The target is an HtaA domain-containing protein from Citricoccus.

Target sequence: MTTTQIGLLWGVHARFRGYLERLEDGRIEVSDGALIDPDQRIFFPAMAEEPGCFAGAVHFTGHHGMLALTLARPQLMDGLLTVEDPFPDSVPGARLDVVVVRETDGTTTLTEAGADLFLGTYAPGMSFDPVTVTCGGNG

Starting binder sequence: PPLSPAQIRALRRITREYRSLERGLYDRLRNPDLSPLRRRRIYRQIDQLTETFYAAVQEELEKN

Predicted starting complex, target first:
Amino acid sequence: MTTTQIGLLWGVHARFRGYLERLEDGRIEVSDGALIDPDQRIFFPAMAEEPGCFAGAVHFTGHHGMLALTLARPQLMDGLLTVEDPFPDSVPGARLDVVVVRETDGTTTLTEAGADLFLGTYAPGMSFDPVTVTCGGNG
Amino acid sequence: PPLSPAQIRALRRITREYRSLERGLYDRLRNPDLSPLRRRRIYRQIDQLTETFYAAVQEELEKN
Repeated sequence: MTTTQIGLLWGVHARFRGYLERLEDGRIEVSDGALIDPDQRIFFPAMAEEPGCFAGAVHFTGHHGMLALTLARPQLMDGLLTVEDPFPDSVPGARLDVVVVRETDGTTTLTEAGADLFLGTYAPGMSFDPVTVTCGGNG
Repeated sequence: PPLSPAQIRALRRITREYRSLERGLYDRLRNPDLSPLRRRRIYRQIDQLTETFYAAVQEELEKN
């Protein structure tokens, strides 16, 4: 049985996913309703009462825990993709800008704050994977 | 007790991974326009990275 559900489909960054997939201890895991498709892209289901808000989280880990990154409950609004601010000094409800999204084709570029999430591995302004709002759960 | 060849290889790999990640964080600190908040967050990331590195090394050493 398949269920049609609107959501955000985002691979985050193909180079980063590929890097983790080649690590002996690399892991890409999801929670809170997010799904991983066969191409390792992440589907974040839409929240029923909140346009542009998505449920779920993706967790990237590797290097014996030295690399650990969570992207949770993305929001896509006005050409910007944000997540819950994961830093310990954030206040409840704080958002962190991850990528700017070009509305015409869904292409993305990393923000200054987003670069902080990736531990300085990627420069601000770097292209990340495109985002798509799509139906999940069926082929 | 002496380290096994496998432990030595693992420790070298863990150390290379640490140095690579640490370099990325210190490279971010070179930005002259970095706000005090973002600078503080990067330093906390370096501290967390270092703690995790030592924990990983200790865990590997305990595989006698």

Everything said here about structures and binding comes from computer predictions, not measurements.

## Variant 1

Problem: What happens with serine in place of Gln45 and glutamate in place of Leu49, on the binder's second helix?

Solution: The modelled interaction gets much weaker. Gln45 lay against target Phe87 and Leu119 and hydrogen-bonded to the Asp116 backbone; the shorter serine only grazes Phe87. Glutamate keeps leucine's contact with target Met66, but its charge probably suits that oily neighbour poorly. The starting design remains the parent.

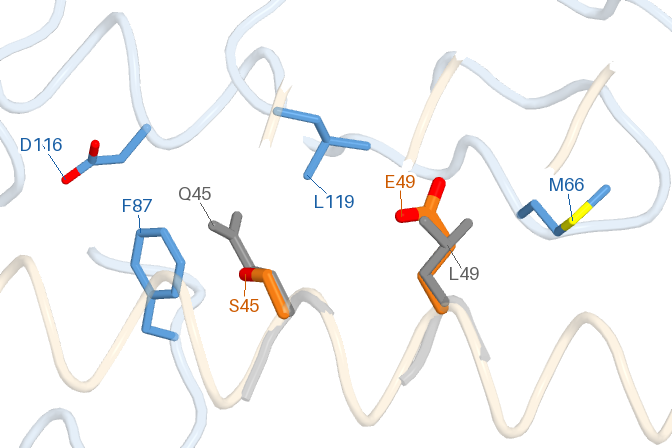
Ser45 and Glu49 near target Met66, Phe87, Asp116 and Leu119, with old side chains gray, new ones orange and target residues blue. Here and below, any dashes link polar atoms that lie close in one sampled model; the text counts only contacts that most of the models share.

## Variant 2

Problem: How does the binder fare with methionine in place of Glu17, alanine in place of Leu25, glutamate in place of Arg41 and arginine in place of Ile42?

Solution: Predicted binding weakens sharply, and no reliable pose emerges. In the parent, Glu17 hydrogen-bonds to target His63 and His64, Leu25 touches Leu119, and Arg41 forms salt bridges with Asp85 and Asp89. Glutamate could repel those aspartates, though no change is tested alone.

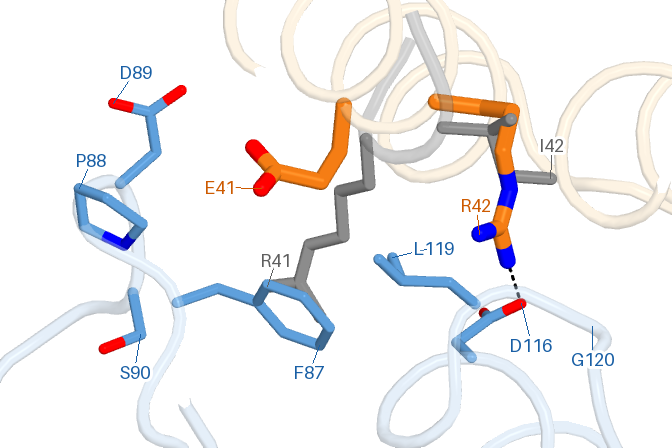
Glu41 and Arg42 near target Phe87, Asp89 and Asp116.

## Variant 3

Problem: What follows from asparagine in place of Gly24, on the first helix, and threonine in place of Ile42, on the second?

Solution: The modelled interaction gets stronger, making this the new parent. Glycine hardly reached the target, whereas asparagine's amide hydrogen-bonds to the backbone of target Leu119 and rests against Gly120. Position 42 loses a faint contact with target Asp116. Asparagine is the likelier contributor, but the changes are not separated.

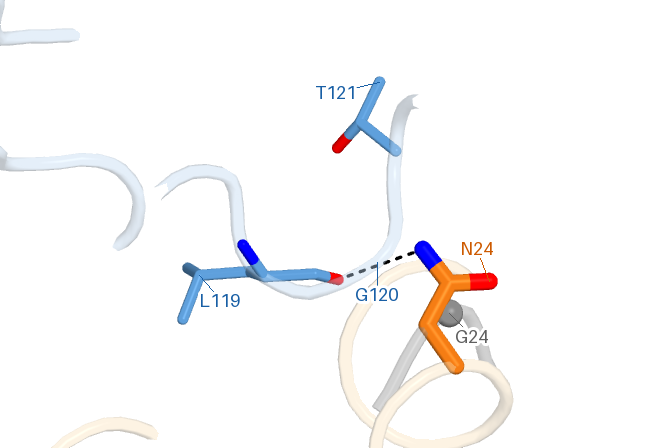
Asn24 beside target Leu119, Gly120 and Thr121.

## Variant 4

Problem: What comes of arginine in place of Tyr18 and isoleucine in place of Leu21, on the first helix?

Solution: The modelled interaction is about the same, so the parent stays. Both positions still touch target Met66, and position 21 keeps Leu119, though binder Asn24 loses its hydrogen bond. Arginine's long hydrocarbon stem may stand in for the ring.

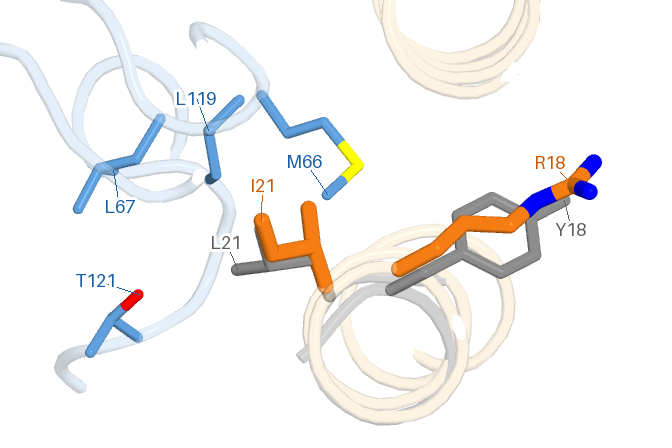
Arg18 and Ile21 near target Met66 and Leu119.

## Variant 5

Problem: How do valine in place of Ile14 and alanine in place of Arg28 affect binding?

Solution: They weaken the modelled interaction. Valine only brushes target His64, where the longer isoleucine sat snugly, and alanine gives up arginine's salt bridge with target Asp116. Binder Leu21 and Asn24 also lose contacts with target Leu119. New hydrogen bonds elsewhere apparently do not compensate.

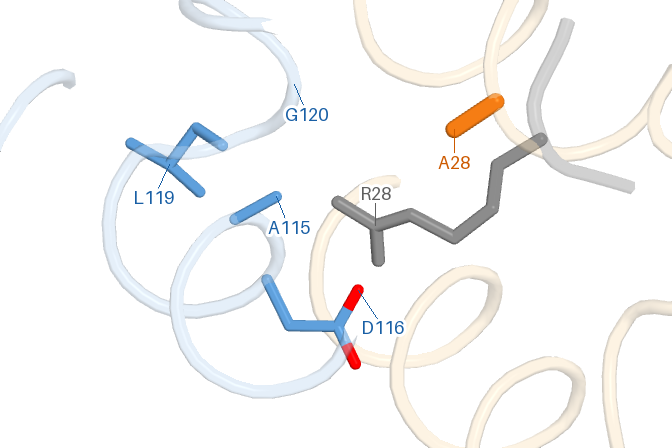
Ala28 near target Asp116, Leu119 and Gly120.

## Variant 6

Problem: What results from asparagine in place of Leu21, threonine in place of Asn24, glutamine in place of Arg41 and valine in place of Leu49?

Solution: The predicted interaction is far weaker, with no dependable placement. The parent's leucines both cover target Met66, so a polar or shorter replacement may leave it exposed. Neutral glutamine also cannot reproduce Arg41's salt bridges.

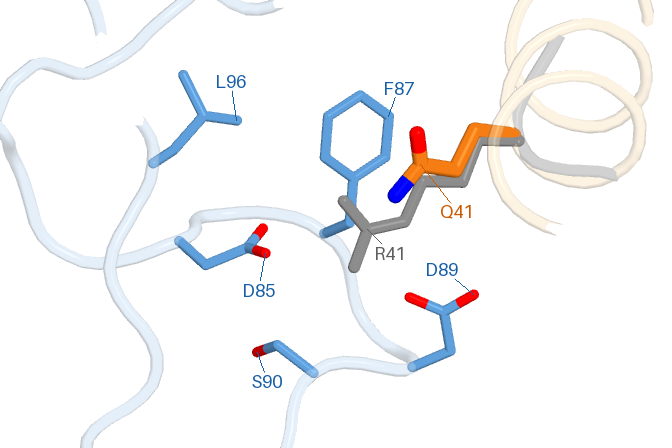
Gln41, laid onto the earlier design's pose, near target Asp85, Phe87 and Asp89.

## Variant 7

Problem: What is the effect of methionine in place of Asn24 and aspartate in place of Arg28?

Solution: The modelled interaction becomes much weaker. Methionine loses the hydrogen bond to target Leu119, merely skimming it and Thr121. Aspartate forfeits the salt bridge with target Asp116 and may repel that residue. Binder Leu21 and Gln45 also slip off Leu119.

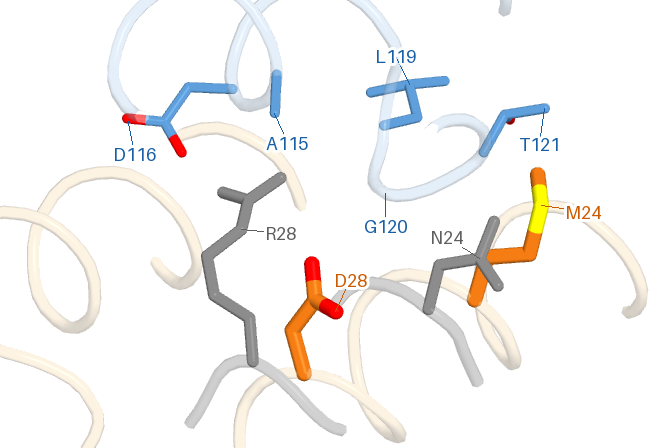
Met24 and Asp28 near target Asp116, Leu119 and Thr121.

## Variant 8

Problem: What happens with arginine in place of Tyr18, leucine in place of Arg38, lysine in place of Arg40 and tyrosine in place of Arg41?

Solution: Predicted binding falls steeply, leaving the pose uncertain. In the parent, Arg38 pairs with target Glu112 and Asp116, Arg40 with Asp89, and Arg41 with Asp85 and Asp89. Lysine stays positive and Arg18 was tolerated earlier, so suspicion falls on the charges removed at 38 and 41.

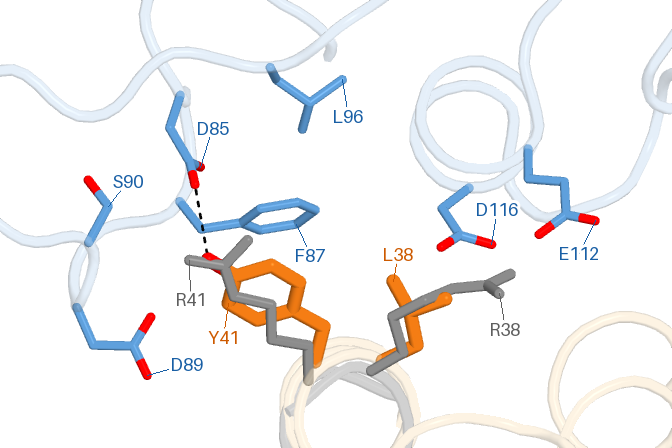
Leu38 and Tyr41 near target Asp85, Asp89, Glu112 and Asp116.

## Variant 9

Problem: How does the design respond to glutamine in place of Asn24, tyrosine in place of Arg28, methionine in place of Arg41 and leucine in place of Ala56?

Solution: The modelled interaction weakens greatly, and the binder finds no convincing position. Neither tyrosine nor methionine can replace the arginines' salt bridges. Leucine might also crowd target His64, which the small alanine touched.

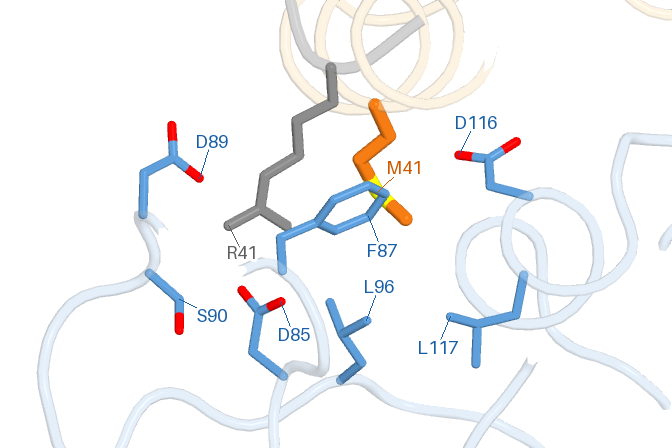
Met41 near target Asp85, Phe87 and Asp89.

## Variant 10

Problem: What if the second helix carries asparagine in place of Arg38, tyrosine in place of Arg44, phenylalanine in place of Leu49 and valine in place of Thr52?

Solution: A much weaker modelled interaction results. Positions 49 and 52 still touch target Met66, and tyrosine meets Phe87 and Pro88. However, Arg38's salt bridges to target Glu112 and Asp116 disappear, as does Arg44's to Asp89. Nonpolar contact seems a poor substitute for these charge pairs.

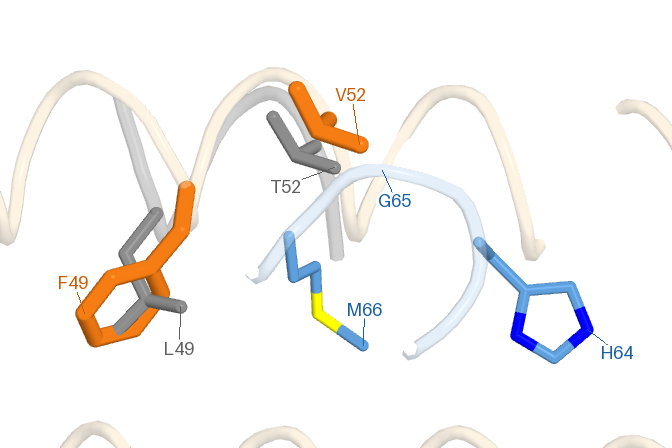
Phe49 and Val52 near target His64, Gly65 and Met66.

## Variant 11

Problem: What do phenylalanine in place of Tyr18 and tryptophan in place of Phe53 do?

Solution: They leave the modelled interaction essentially unchanged, and the parent is kept. Both new rings lie against target Met66, as the old ones did, suggesting that tyrosine's hydroxyl is dispensable and a larger ring adds little.

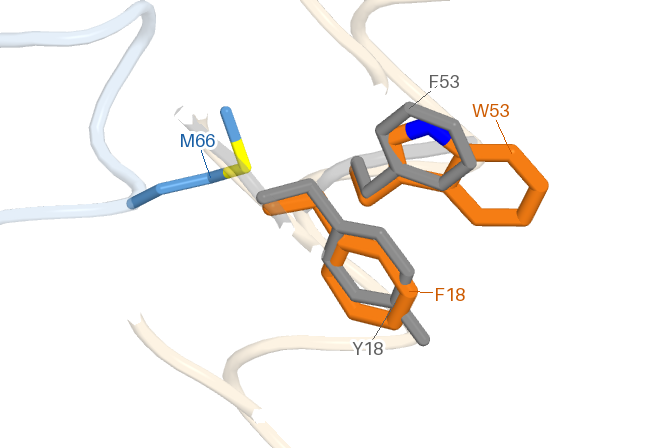
Phe18 and Trp53 beside target Met66.

## Variant 12

Problem: What comes of methionine in place of Arg38, lysine in place of Arg41, tyrosine in place of Arg44 and glycine in place of Ala56?

Solution: The modelled interaction is far weaker, without a trustworthy pose. Lysine preserves one charge, but two other arginines that paired with target acids become neutral, and glycine may loosen the helix. Whether lysine alone would serve remains open.

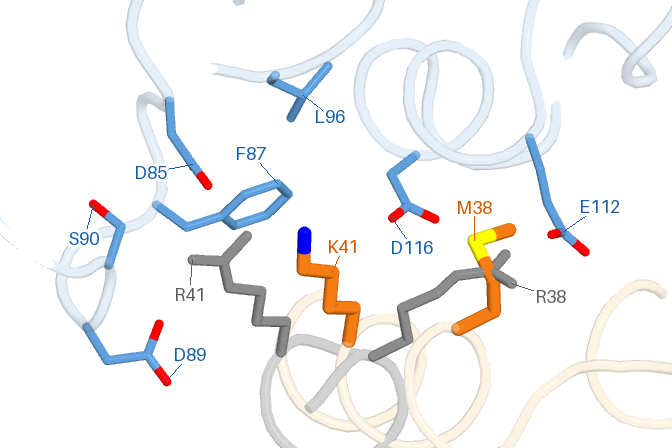
Met38 and Lys41 near target Asp85, Asp89, Glu112 and Asp116.

## Variant 13

Problem: What follows from valine in place of Tyr18, tyrosine in place of Asn24, histidine in place of Arg28 and tyrosine in place of Gln45?

Solution: Predicted binding drops markedly, and the binder's placement is unresolved. The parent's Asn24 and Gln45 hydrogen-bond to the target backbone at Leu119 and Asp116, respectively. Bulky rings may not fit so close to the main chain.

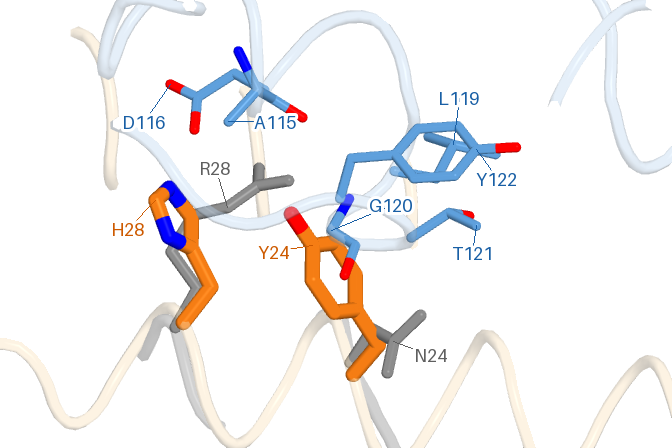
Tyr24 and His28, laid onto the earlier design's pose, near target Asp116, Leu119 and Gly120.

## Variant 14

Problem: What happens with arginine in place of Tyr18, isoleucine in place of Leu21, alanine in place of Arg23 and valine in place of Arg28?

Solution: The modelled interaction strengthens, and this becomes the parent. Arg18 keeps target Met66, while Ile21 adds His63 to Met66 and Leu119. Valine drops the salt bridge to target Asp116, but binder Arg41 picks it up, releasing Asp85. Binder Glu17 regains its hydrogen bond to target His64, and Asn24 loses its own to Leu119.

The first two changes made little difference in variant 4, which points to positions 23 and 28. Position 23 has no lasting target contact and valine only grazes Gly120, so their effect may be indirect.

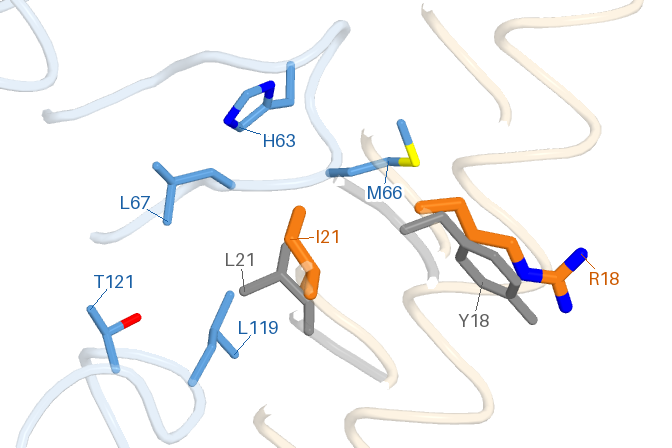
Arg18 and Ile21 near target His63, Met66 and Leu119.

## Variant 15

Problem: How does the binder fare with methionine in place of Leu25 and tyrosine in place of Thr52?

Solution: The modelled interaction gets weaker. Position 25 still touches target Leu119, and position 52 still touches Gly65 and Met66. Binder Ile21 loses Leu119, but other contacts appear, so the contacts offer no clear explanation.

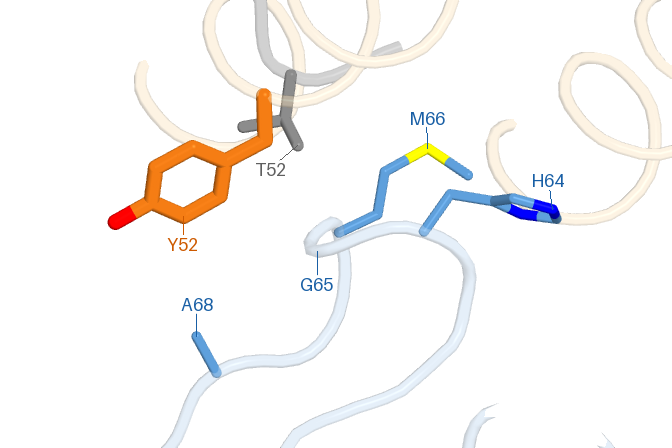
Tyr52 near target His64, Gly65 and Met66.

## Variant 16

Problem: What results from glutamate in place of Ala10 and valine in place of Arg13, early in the first helix?

Solution: The modelled interaction grows stronger, and both changes are kept. Neither old residue held a lasting target contact. Glutamate now hydrogen-bonds to target His64, whose ring can donate to a carboxylate, and valine lightly touches it. Either change could contribute.

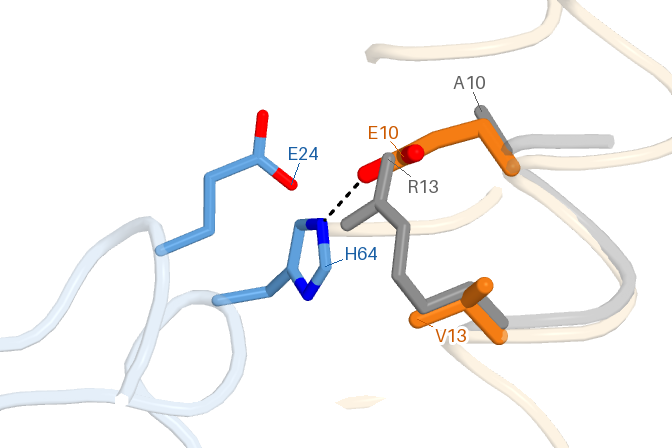
Glu10 and Val13 with target Glu24 and His64.

## What the target wants

Variant 16 is the best design overall, carrying the changes of variants 3, 14 and 16. Its modelled interaction is far stronger than the starting design's, and its interface is confidently predicted.

Final binder sequence: PPLSPAQIRELRVITRERRSIEANLYDVLRNPDLSPLRRRRTYRQIDQLTETFYAAVQEELEKN

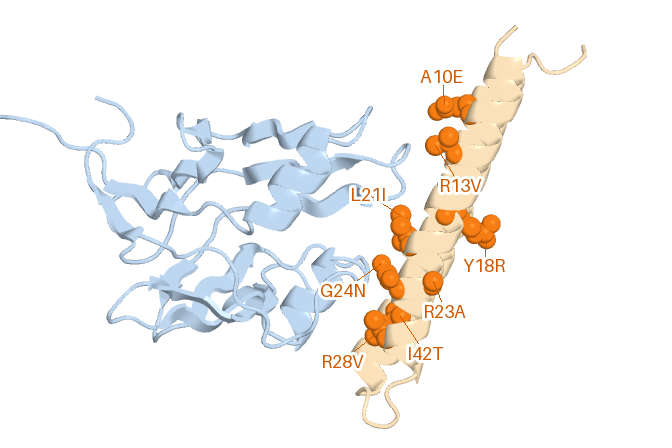
The final complex, with the target pale blue, the binder pale orange and side chains that differ from the start as orange spheres.

The predictions favor nonpolar cover for target Met66 and Leu119, supplied by binder Ile21, Leu25, Leu49 and Phe53, with Thr52 alongside. Position 18 accepts an aromatic ring or arginine. At target His63 and His64, they favor hydrogen-bond acceptors, here binder Glu10 and Glu17, with Ile14 resting against His64.

Facing target Asp89, Glu112 and Asp116, they favor positive charge from binder Arg38, Arg40 and Arg41, whereas Arg28 can be spared. Modest amides, binder Asn24 and Gln45, suit the target's surface from Asp116 to Gly120.

The predictions disfavor removing the second helix's positive charges, adding acids near the target's acids, and replacing Asn24, Gln45 or Leu49 with the residues tried. Because every variant combines changes, these preferences remain inferences.